# Antibody variants against a PemK/MazF family toxin

The target is a PemK/MazF family toxin from a type II toxin-antitoxin system of Actinomycetes. The starting antibody Fv sits on a patch of loops, strands and helices that mixes prolines and aromatic rings with charged side chains.

Target sequence: MRRGELWLYHPHGSSPPRTVVLISSDGINESPRPWLIAAELLEQDPQDILAVPLGSLGWVHAGNIGRIYRGWLAERVDEADAETMDRLDTALRAAMDL

Starting antibody: VH: EVQLVQSGAEVKKPGASVKVSCKASGYTLTDHNMHWVRQAPGQGLEWIGGIDPKYGIPFYRRKFQGRVTMTADTSTSTVYMELSSLRSEDTAVYYCARQEKGRLYLGYWGQGTLVTVSS VL: DVQVTQSPSSLSASVGDRVTITCRSSESKTELGDKNVLSWYLHKPGKAPQLLIYEASNRASGVPDRFSGSGSGTDFTLTISSLQPEDFATYYCQQADIDSATFGQGTKVEIK

The two are predicted to dock like this:
Amino acid sequence: MRRGELWLYHPHGSSPPRTVVLISSDGINESPRPWLIAAELLEQDPQDILAVPLGSLGWVHAGNIGRIYRGWLAERVDEADAETMDRLDTALRAAMDL
Amino acid sequence: EVQLVQSGAEVKKPGASVKVSCKASGYTLTDHNMHWVRQAPGQGLEWIGGIDPKYGIPFYRRKFQGRVTMTADTSTSTVYMELSSLRSEDTAVYYCARQEKGRLYLGYWGQGTLVTVSS
Amino acid sequence: DVQVTQSPSSLSASVGDRVTITCRSSESKTELGDKNVLSWYLHKPGKAPQLLIYEASNRASGVPDRFSGSGSGTDFTLTISSLQPEDFATYYCQQADIDSATFGQGTKVEIK
């Protein structure tokens, strides 16, 4: 698993599955930790300065990140390109004053 | 094959401490958290806490904070649980259990260590 | 602390019976970070506990098809479709989060 990958996230018994983008470092993602940091892929533009479009796939809001359980990641479905990740990184830094 | 071999039975007096070991083989100790679970006579399983052996970072159930210390020795592939200020209700079989890598369930268990606390 | 309640505390059954055990957690799922994970264990006197079901519904390696798990949120069920002589044991659910775990009080399944 790598930062910027898009995955179906399907906790047992939930419906429908959601798409998330992995935000945590590759060091965390490739570790034995049971958690990752991710953001939900939004279908509609949240119309916020911290929202980043992921091409035609949807939007990610940099303030809407959370810890997820690795065991609920079902399937990798896509990967954000480098330009998109640079824009998301900028939004994340702004949100956290880094 | 994965094996967890625990130290032998212990008899202690109230107020003493006990240190139970769990030697891991068949895998790299630092790839998995290790948990401790006990069963007192006539009681169910009770989770005590666990440790991330890569960083030596324990996490304890609140009931046991202040009385329990968990440590890891990666050079011997061994984790330890020390319980202090023992009381009669600490009489139990103590198990170590390996957390599955990247998951939250306990797939492999040690054989158990009986700790008896008596006057 | 999370509290986990099993029902019933004990039951008597015959070989071939269908057995159902329930587990209820005091915590509900969170929005994106639904991190609560439920597992089922079998425990016989003098032996180490054995994982049966992980992540609510997956059978562990070597566990027979007669064992199944279901449920979501705060309510979970272990079902043994046709009880066998080796299935007389105490069963525990366990709810785990990233840095904590809680066992139910156990359900003893006894021969009738």
């Amino acid at each position: 698993m790598r930062r910027g990958e898009l995955w179906l996230y399907h906790p047992h018994g939930s419906s429908p599955p959601r798409t998330v983008v992995l935000i945590s470092s590759d060091g965390i993602n490739e570790s034995p930790r049971p958690w990752l940091i991710a953001a939900e892929l939004l279908e509609q533009d949240p119309q916020d300065i911290l929202a980043v479009p992921l091409g035609s796939l949807g939007w990610v809001h940099a303030g809407n990140i959370g810890r997820i359980y690795r065991g609920w990641l079902a399937e990798r479905v896509d990967e954000a390109d480098a330009e998109t990740m640079d824009r998301l990184d900028t939004a994340l830094r702004a949100a956290m004053d880094l | 094959e994965v094996q967890l071999v625990q130290s032998g039975a212990e008899v202690k007096k109230p107020g003493a401490s006990v240190k139970v070991s769990c030697k891991a083989s068949g895998y790299t100790l630092t790839d998995h958290n290790m948990h401790w679970v006990r069963q007192a006579p006539g009681q169910g399983l009770e989770w005590i806490g666990g440790i991330d052996p890569k960083y030596g970072i324990p996490f304890y159930r609140r009931k046991f904070q202040g009385r329990v210390t968990m440590t890891a020795d990666t050079s011997t592939s061994t984790v330890y649980m020390e319980l202090s200020s023992l009381r009669s209700e600490d009489t139990a079989v103590y198990y170590c259990a390996r957390q599955e890598k990247g998951r939250l369930y306990l797939g492999y268990w040690g054989q158990g260590t009986l700790v008896t606390v008596s006057s | 602390d999370v509290q986990v309640t099993q029902s019933p505390s004990s039951l008597s059954a015959s070989v071939g019976d269908r057995v159902t055990i329930t587990c209820r957690s005091s915590e509900s799922k969170t929005e994106l970070g639904d991190k609560n994970v439920l597992s089922w264990y079998l425990h016989k006197p003098g032996k180490a506990p054995q994982l049966l079901i992980y992540e609510a519904s997956n059978r562990a390696s070597g566990v027979p098809d007669r064992f199944s798990g279901s449920g979501s949120g705060t309510d979970f069920t272990l079902t043994i479709s046709s009880l066998q002589p080796e299935d007389f044991a105490t069963y525990y659910c366990q709810q785990a989060d990233i840095d904590s775990a809680t066992f139910g009080q156990g359900t003893k399944v006894e021969i009738k």

Every structure and binding effect here comes from computation, not measurement. Numbering is sequential along each chain. Antibody residues are marked heavy-chain or light-chain, and unmarked residues belong to the target. Each candidate is made from, and compared with, the best design so far, called the template.

1. Heavy-chain G102 makes a backbone-to-backbone hydrogen bond with the target's P32. With G to R at position 102, is the candidate predicted to bind more tightly than the template? No, less tightly. It cannot be placed reliably on the target, so contacts offer no explanation.

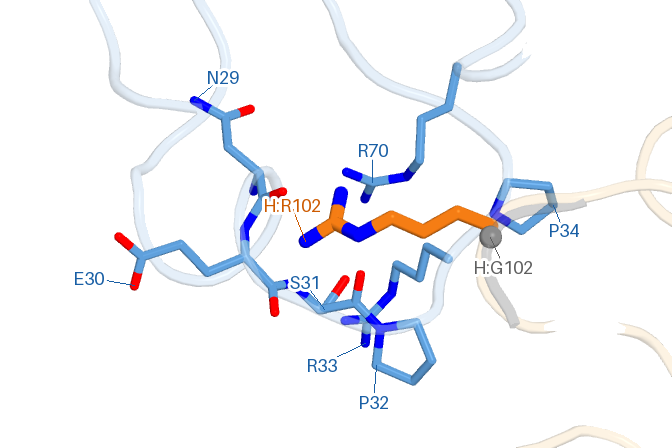
Heavy-chain G to R at position 102, overlaid on the template's pose near P32 and R70, with the old residue gray, the new orange and the target's blue. The close-ups each come from a single predicted structure, whose polar contacts are dashed; only those that persist from model to model count as bonds in the text.

2. Light-chain K35 has no stable contact with the target. Does K to I at position 35 strengthen or weaken the modelled complex? It strengthens it greatly, and this candidate becomes the template. Isoleucine rests against R67, I68 and Y69, probably burying nonpolar surface that the flexible, charged lysine leaves unused.

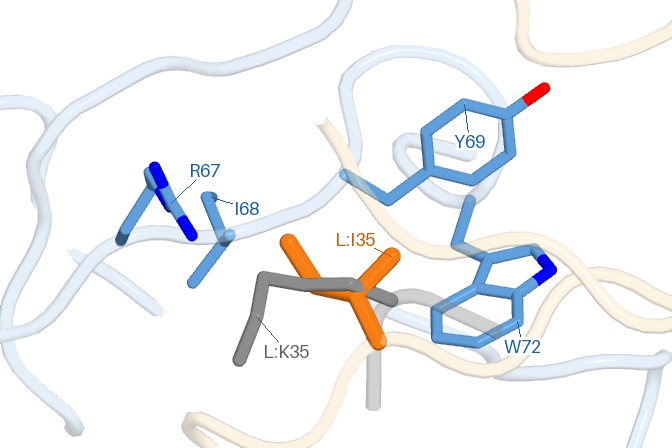
Light-chain K to I at position 35, beside R67, I68 and Y69.

3. Heavy-chain R103 touches G71 and hydrogen-bonds to its backbone, while the backbone of light-chain L38 bonds to H12. Do R to Y at position 103 and L to F at position 38 make a poorer predicted binder? Yes, a poorer one. The rings add contact with Y69 and H12 respectively, but the bond to G71 goes. Either mutation could be responsible.

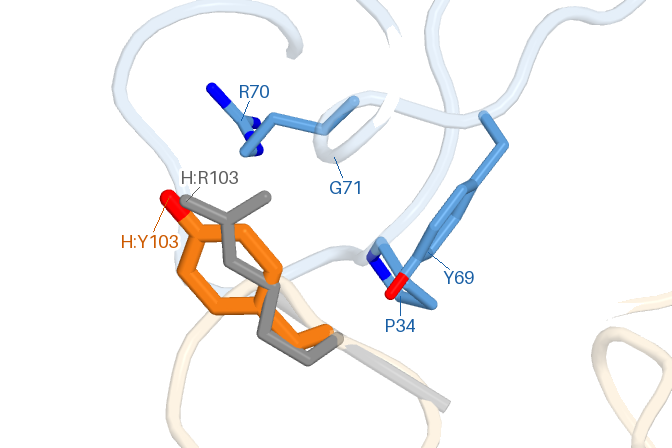
Heavy-chain R to Y at position 103, near Y69 and G71.

4. Heavy-chain L104 lies against P34 and Y69, and light-chain I98 against P34, W35 and R67. With L to M at position 104 and I to E at position 98, is binding expected to be tighter? No, weaker. Methionine keeps leucine's contacts, while glutamate forms a salt bridge with R67 but leaves P34 and W35. The charge pair may not repay the lost nonpolar contact.

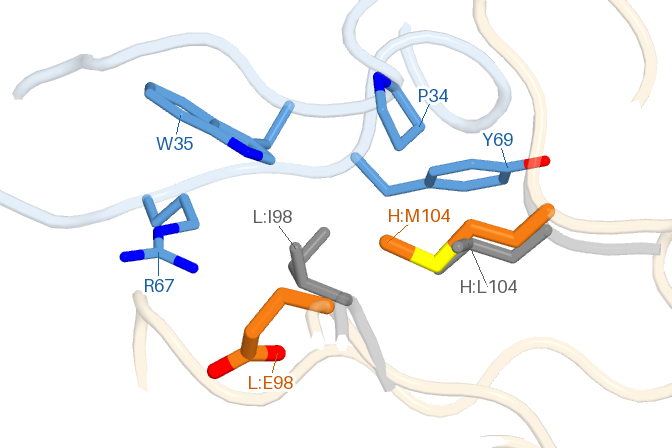
Heavy-chain L to M at position 104 and light-chain I to E at position 98, with P34, W35, R67 and Y69.

5. Heavy-chain G102 bonds to the P32 backbone, and light-chain L32 touches Y9, E40 and I68. Do G to R at position 102 and L to F at position 32 strengthen or weaken the modelled complex? They strengthen it, and both enter the template. Arginine keeps the P32 bond, adds bonds to the E30 and S31 backbones, and lies against P32 and the like-charged R70. Phenylalanine spreads across a broader patch that includes R18, V20, E40 and I68. Since arginine alone hurts in candidate 1, the ring may supply the gain, though the templates differ.

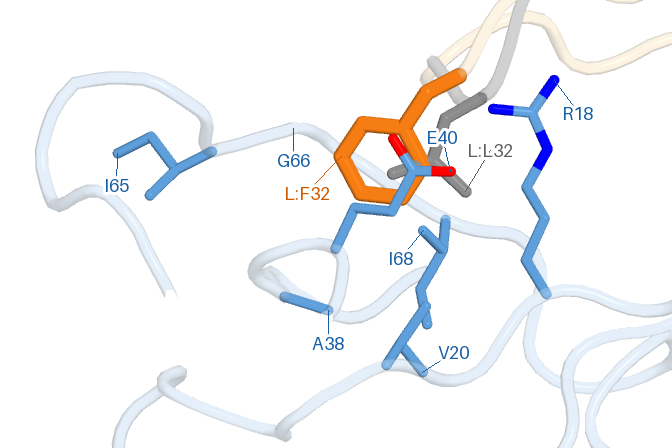
Light-chain L to F at position 32, among R18, V20, E40 and I68.

6. Light-chain G33 only grazes R67, and the backbone of light-chain N36 bonds to H12. Do G to Y at position 33 and N to T at position 36 make a poorer predicted binder? No, a far better one, which becomes the template. Tyrosine covers N64, I65, G66 and I68, and hydrogen-bonds to N64 and to the E40 and N64 backbones. Threonine merely brushes H12 and W72, so tyrosine looks the likelier contributor, although this pair cannot establish that.

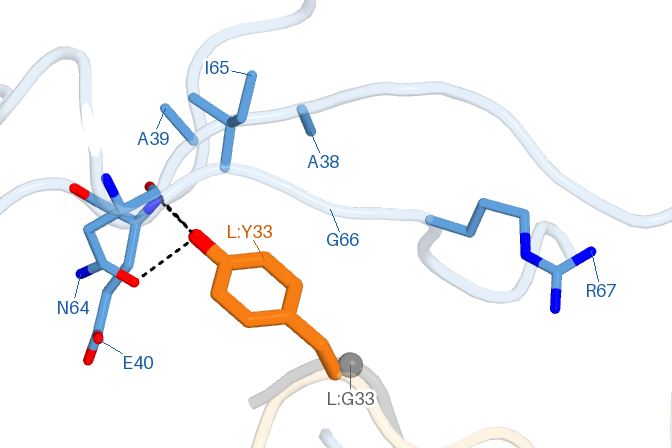
Light-chain G to Y at position 33, beside E40, N64, I65 and G66.

7. Light-chain Y33 holds the patch around N64, while light-chain E55 hydrogen-bonds to Y69 and touches G71. With Y to N at position 33 and E to M at position 55, is the candidate predicted to bind more tightly? No, far less tightly. Asparagine reaches only G66, and methionine meets Y69 and G71 without the hydrogen bond. Both losses plausibly matter.

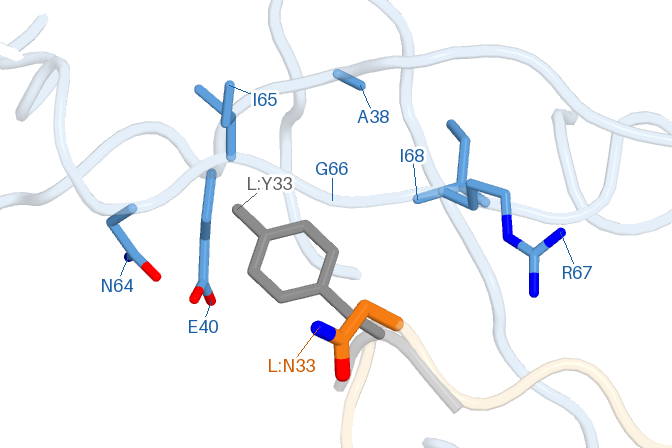
Light-chain Y to N at position 33, near N64 and G66.

8. Light-chain T36 skims H12 and W72. Does T to E at position 36 strengthen or weaken the modelled complex? It weakens it greatly. Glutamate finds no lasting partner, and the antibody shifts, losing contacts with P32 and H12. A longer, charged side chain may disturb how this loop sits.

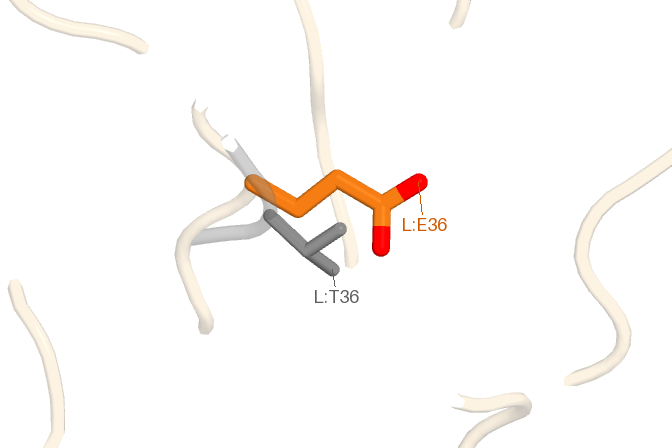
Light-chain T to E at position 36, with the template overlaid on the new pose and no target residue near enough to draw.

9. Heavy-chain D31 scarcely reaches P32, and light-chain E55 bonds to Y69. Do D to Y at position 31 and E to F at position 55 make a poorer predicted binder? Yes, much poorer. Tyrosine makes no stable contact, and phenylalanine lies against H12 and G13 in a shifted pose, where heavy-chain R102 loses its bonds to E30 and S31. One or both rings may be too bulky for the original arrangement.

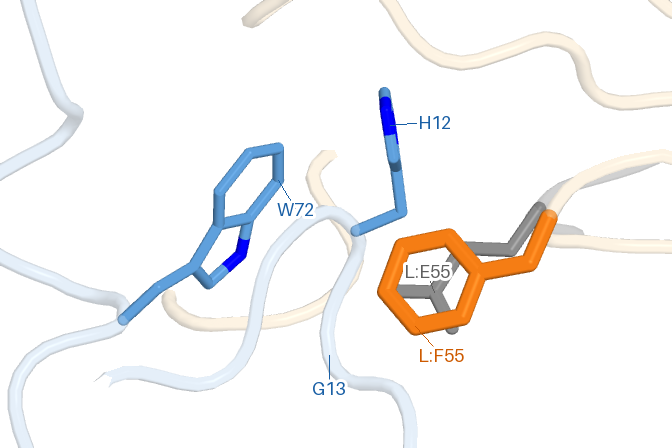
Light-chain E to F at position 55, near H12, G13 and W72, with the template overlaid on the new pose.

10. Light-chain F32 contacts Y9, P11, R18, V20 and E40, and light-chain V37 touches Y69. With F to L at position 32 and V to A at position 37, is binding expected to be tighter? No, far weaker. Leucine loses P11 and V20, while alanine still meets Y69. Both smaller side chains probably fill the interface less well, and their shares cannot be separated.

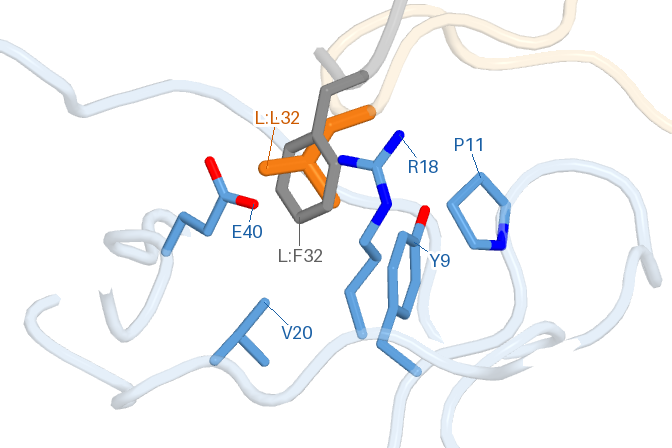
Light-chain F to L at position 32, among Y9, P11, R18, V20 and E40.

11. Heavy-chain D31 brushes P32, and light-chain E55 bonds to Y69 and touches G71. Do D to A at position 31 and E to I at position 55 strengthen or weaken the modelled complex? They weaken it greatly. Alanine stays marginal, while isoleucine touches Y69 and G71 but cannot accept the hydrogen bond. That loss is the likeliest cause, though it is not isolated.

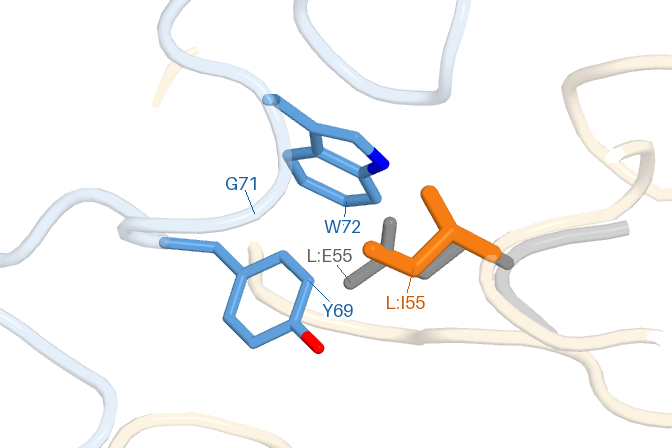
Light-chain E to I at position 55, beside Y69, G71 and W72.

12. Heavy-chain R103 rests on G71, and light-chain Y33 spans E40, N64 and their neighbours. Do R to V at position 103 and Y to H at position 33 make a poorer predicted binder? Yes, a poorer one. Valine only grazes P34 and Y69. Histidine bonds to the N64 and R67 backbones but covers just G66, so reduced packing at either position may be the cost.

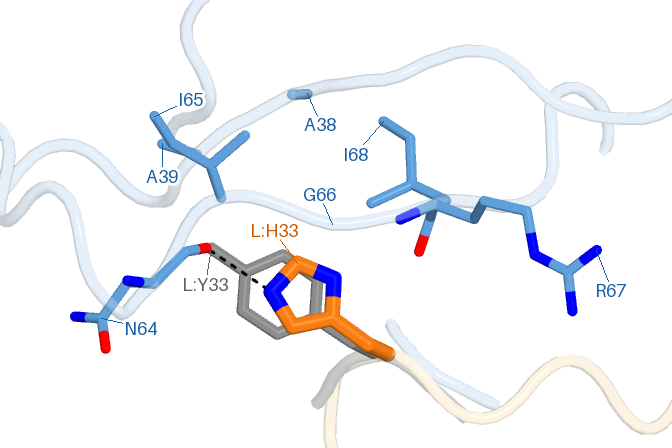
Light-chain Y to H at position 33, near N64, G66 and R67.

13. Heavy-chain R103 touches G71, and the backbone of light-chain D34 bonds to H12. With R to M at position 103 and D to S at position 34, is the candidate predicted to bind more tightly? No, less tightly. Both contacts survive and serine adds another bond to H12, so the contacts do not explain the decline.

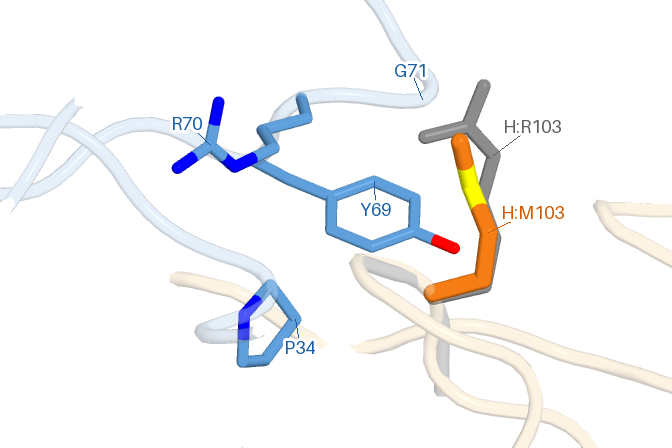
Heavy-chain R to M at position 103, beside R70 and G71.

14. Heavy-chain R102 bonds to the E30, S31 and P32 backbones, and light-chain D34 to H12. Do R to I at position 102 and D to R at position 34 strengthen or weaken the modelled complex? They weaken it. The new arginine adds packing against H12. Isoleucine keeps the P32 and R70 contacts but lacks donors for E30 and S31, which may account for the drop.

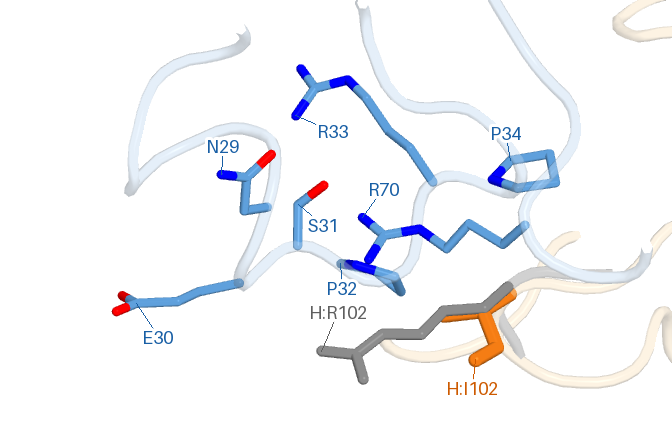
Heavy-chain R to I at position 102, with E30, S31, P32 and R70.

15. Light-chain E55 bonds to Y69 and lies against it and G71. Does E to D at position 55 make a poorer predicted binder? No, a roughly equivalent one, and the template stays. Aspartate gives up G71 but keeps the Y69 bond, suggesting that the carboxylate matters more than side-chain length.

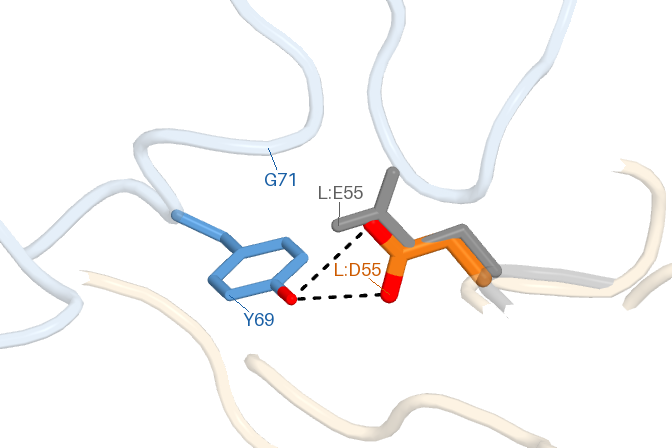
Light-chain E to D at position 55, beside Y69 and G71.

16. Heavy-chain R102 bonds to the backbone from E30 to P32, and light-chain Y33 to E40 and N64. With R to F at position 102 and Y to G at position 33, is binding expected to be tighter? No, far weaker. Phenylalanine meets S31, P32 and R70 but keeps only the P32 bond, and glycine just brushes R67. Either loss could contribute.

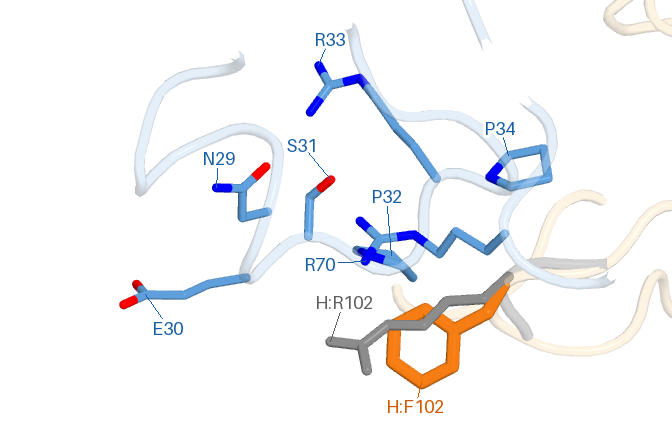
Heavy-chain R to F at position 102, near S31, P32 and R70.

17. Light-chain Y33 bonds to E40 and N64 and covers I65, G66 and I68. Does Y to G at position 33 alone strengthen or weaken the modelled complex? It weakens it greatly. Glycine leaves only a faint contact with R67, and neighbouring light-chain F32 trades Y9 and P11 for A39, I65 and I68. This isolates the tyrosine's importance and suggests that it also helps position the adjacent ring.

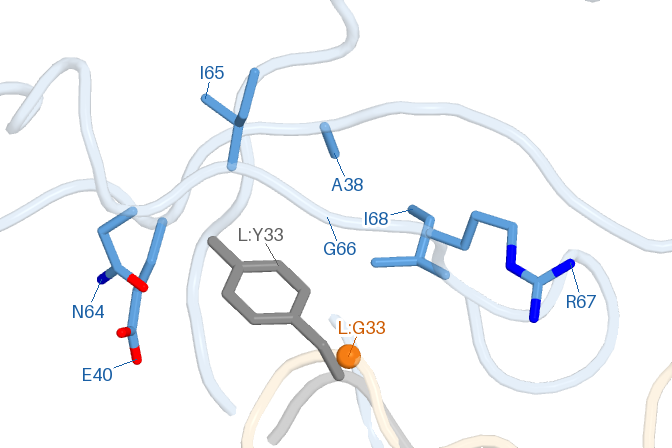
Light-chain Y to G at position 33, with E40, N64, G66 and R67.

Candidate 6 is the best overall and is predicted to bind far better than the start. It carries heavy-chain G to R at position 102, with light-chain L to F at position 32, G to Y at position 33, K to I at position 35 and N to T at position 36.

Final antibody: VH: EVQLVQSGAEVKKPGASVKVSCKASGYTLTDHNMHWVRQAPGQGLEWIGGIDPKYGIPFYRRKFQGRVTMTADTSTSTVYMELSSLRSEDTAVYYCARQEKRRLYLGYWGQGTLVTVSS VL: DVQVTQSPSSLSASVGDRVTITCRSSESKTEFYDITVLSWYLHKPGKAPQLLIYEASNRASGVPDRFSGSGSGTDFTLTISSLQPEDFATYYCQQADIDSATFGQGTKVEIK

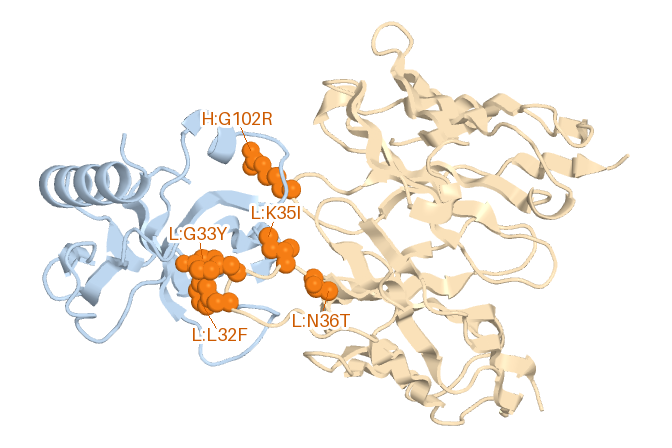
The final complex, with the target pale blue, the antibody pale orange and the side chains that differ from the start as orange spheres.

The predictions favor a first light-chain binding loop that covers the target's strands with large side chains. The clearest evidence is for light-chain Y33, which combines ring packing with hydrogen bonds, and nonpolar light-chain I35 against R67, I68 and Y69. Paired mutations also support an aromatic light-chain F32. Light-chain position 55 appears to want a carboxylate for Y69, from either E or D.

More tentatively, the predictions favor heavy-chain R102 as a donor to the target's backbone, though only with the improved light-chain loop. They also favor keeping heavy-chain R103 and the nonpolar contacts of heavy-chain L104 and light-chain V37 and I98. They argue against shrinking the two light-chain rings, putting glutamate at light-chain position 36, or making light-chain position 55 hydrophobic.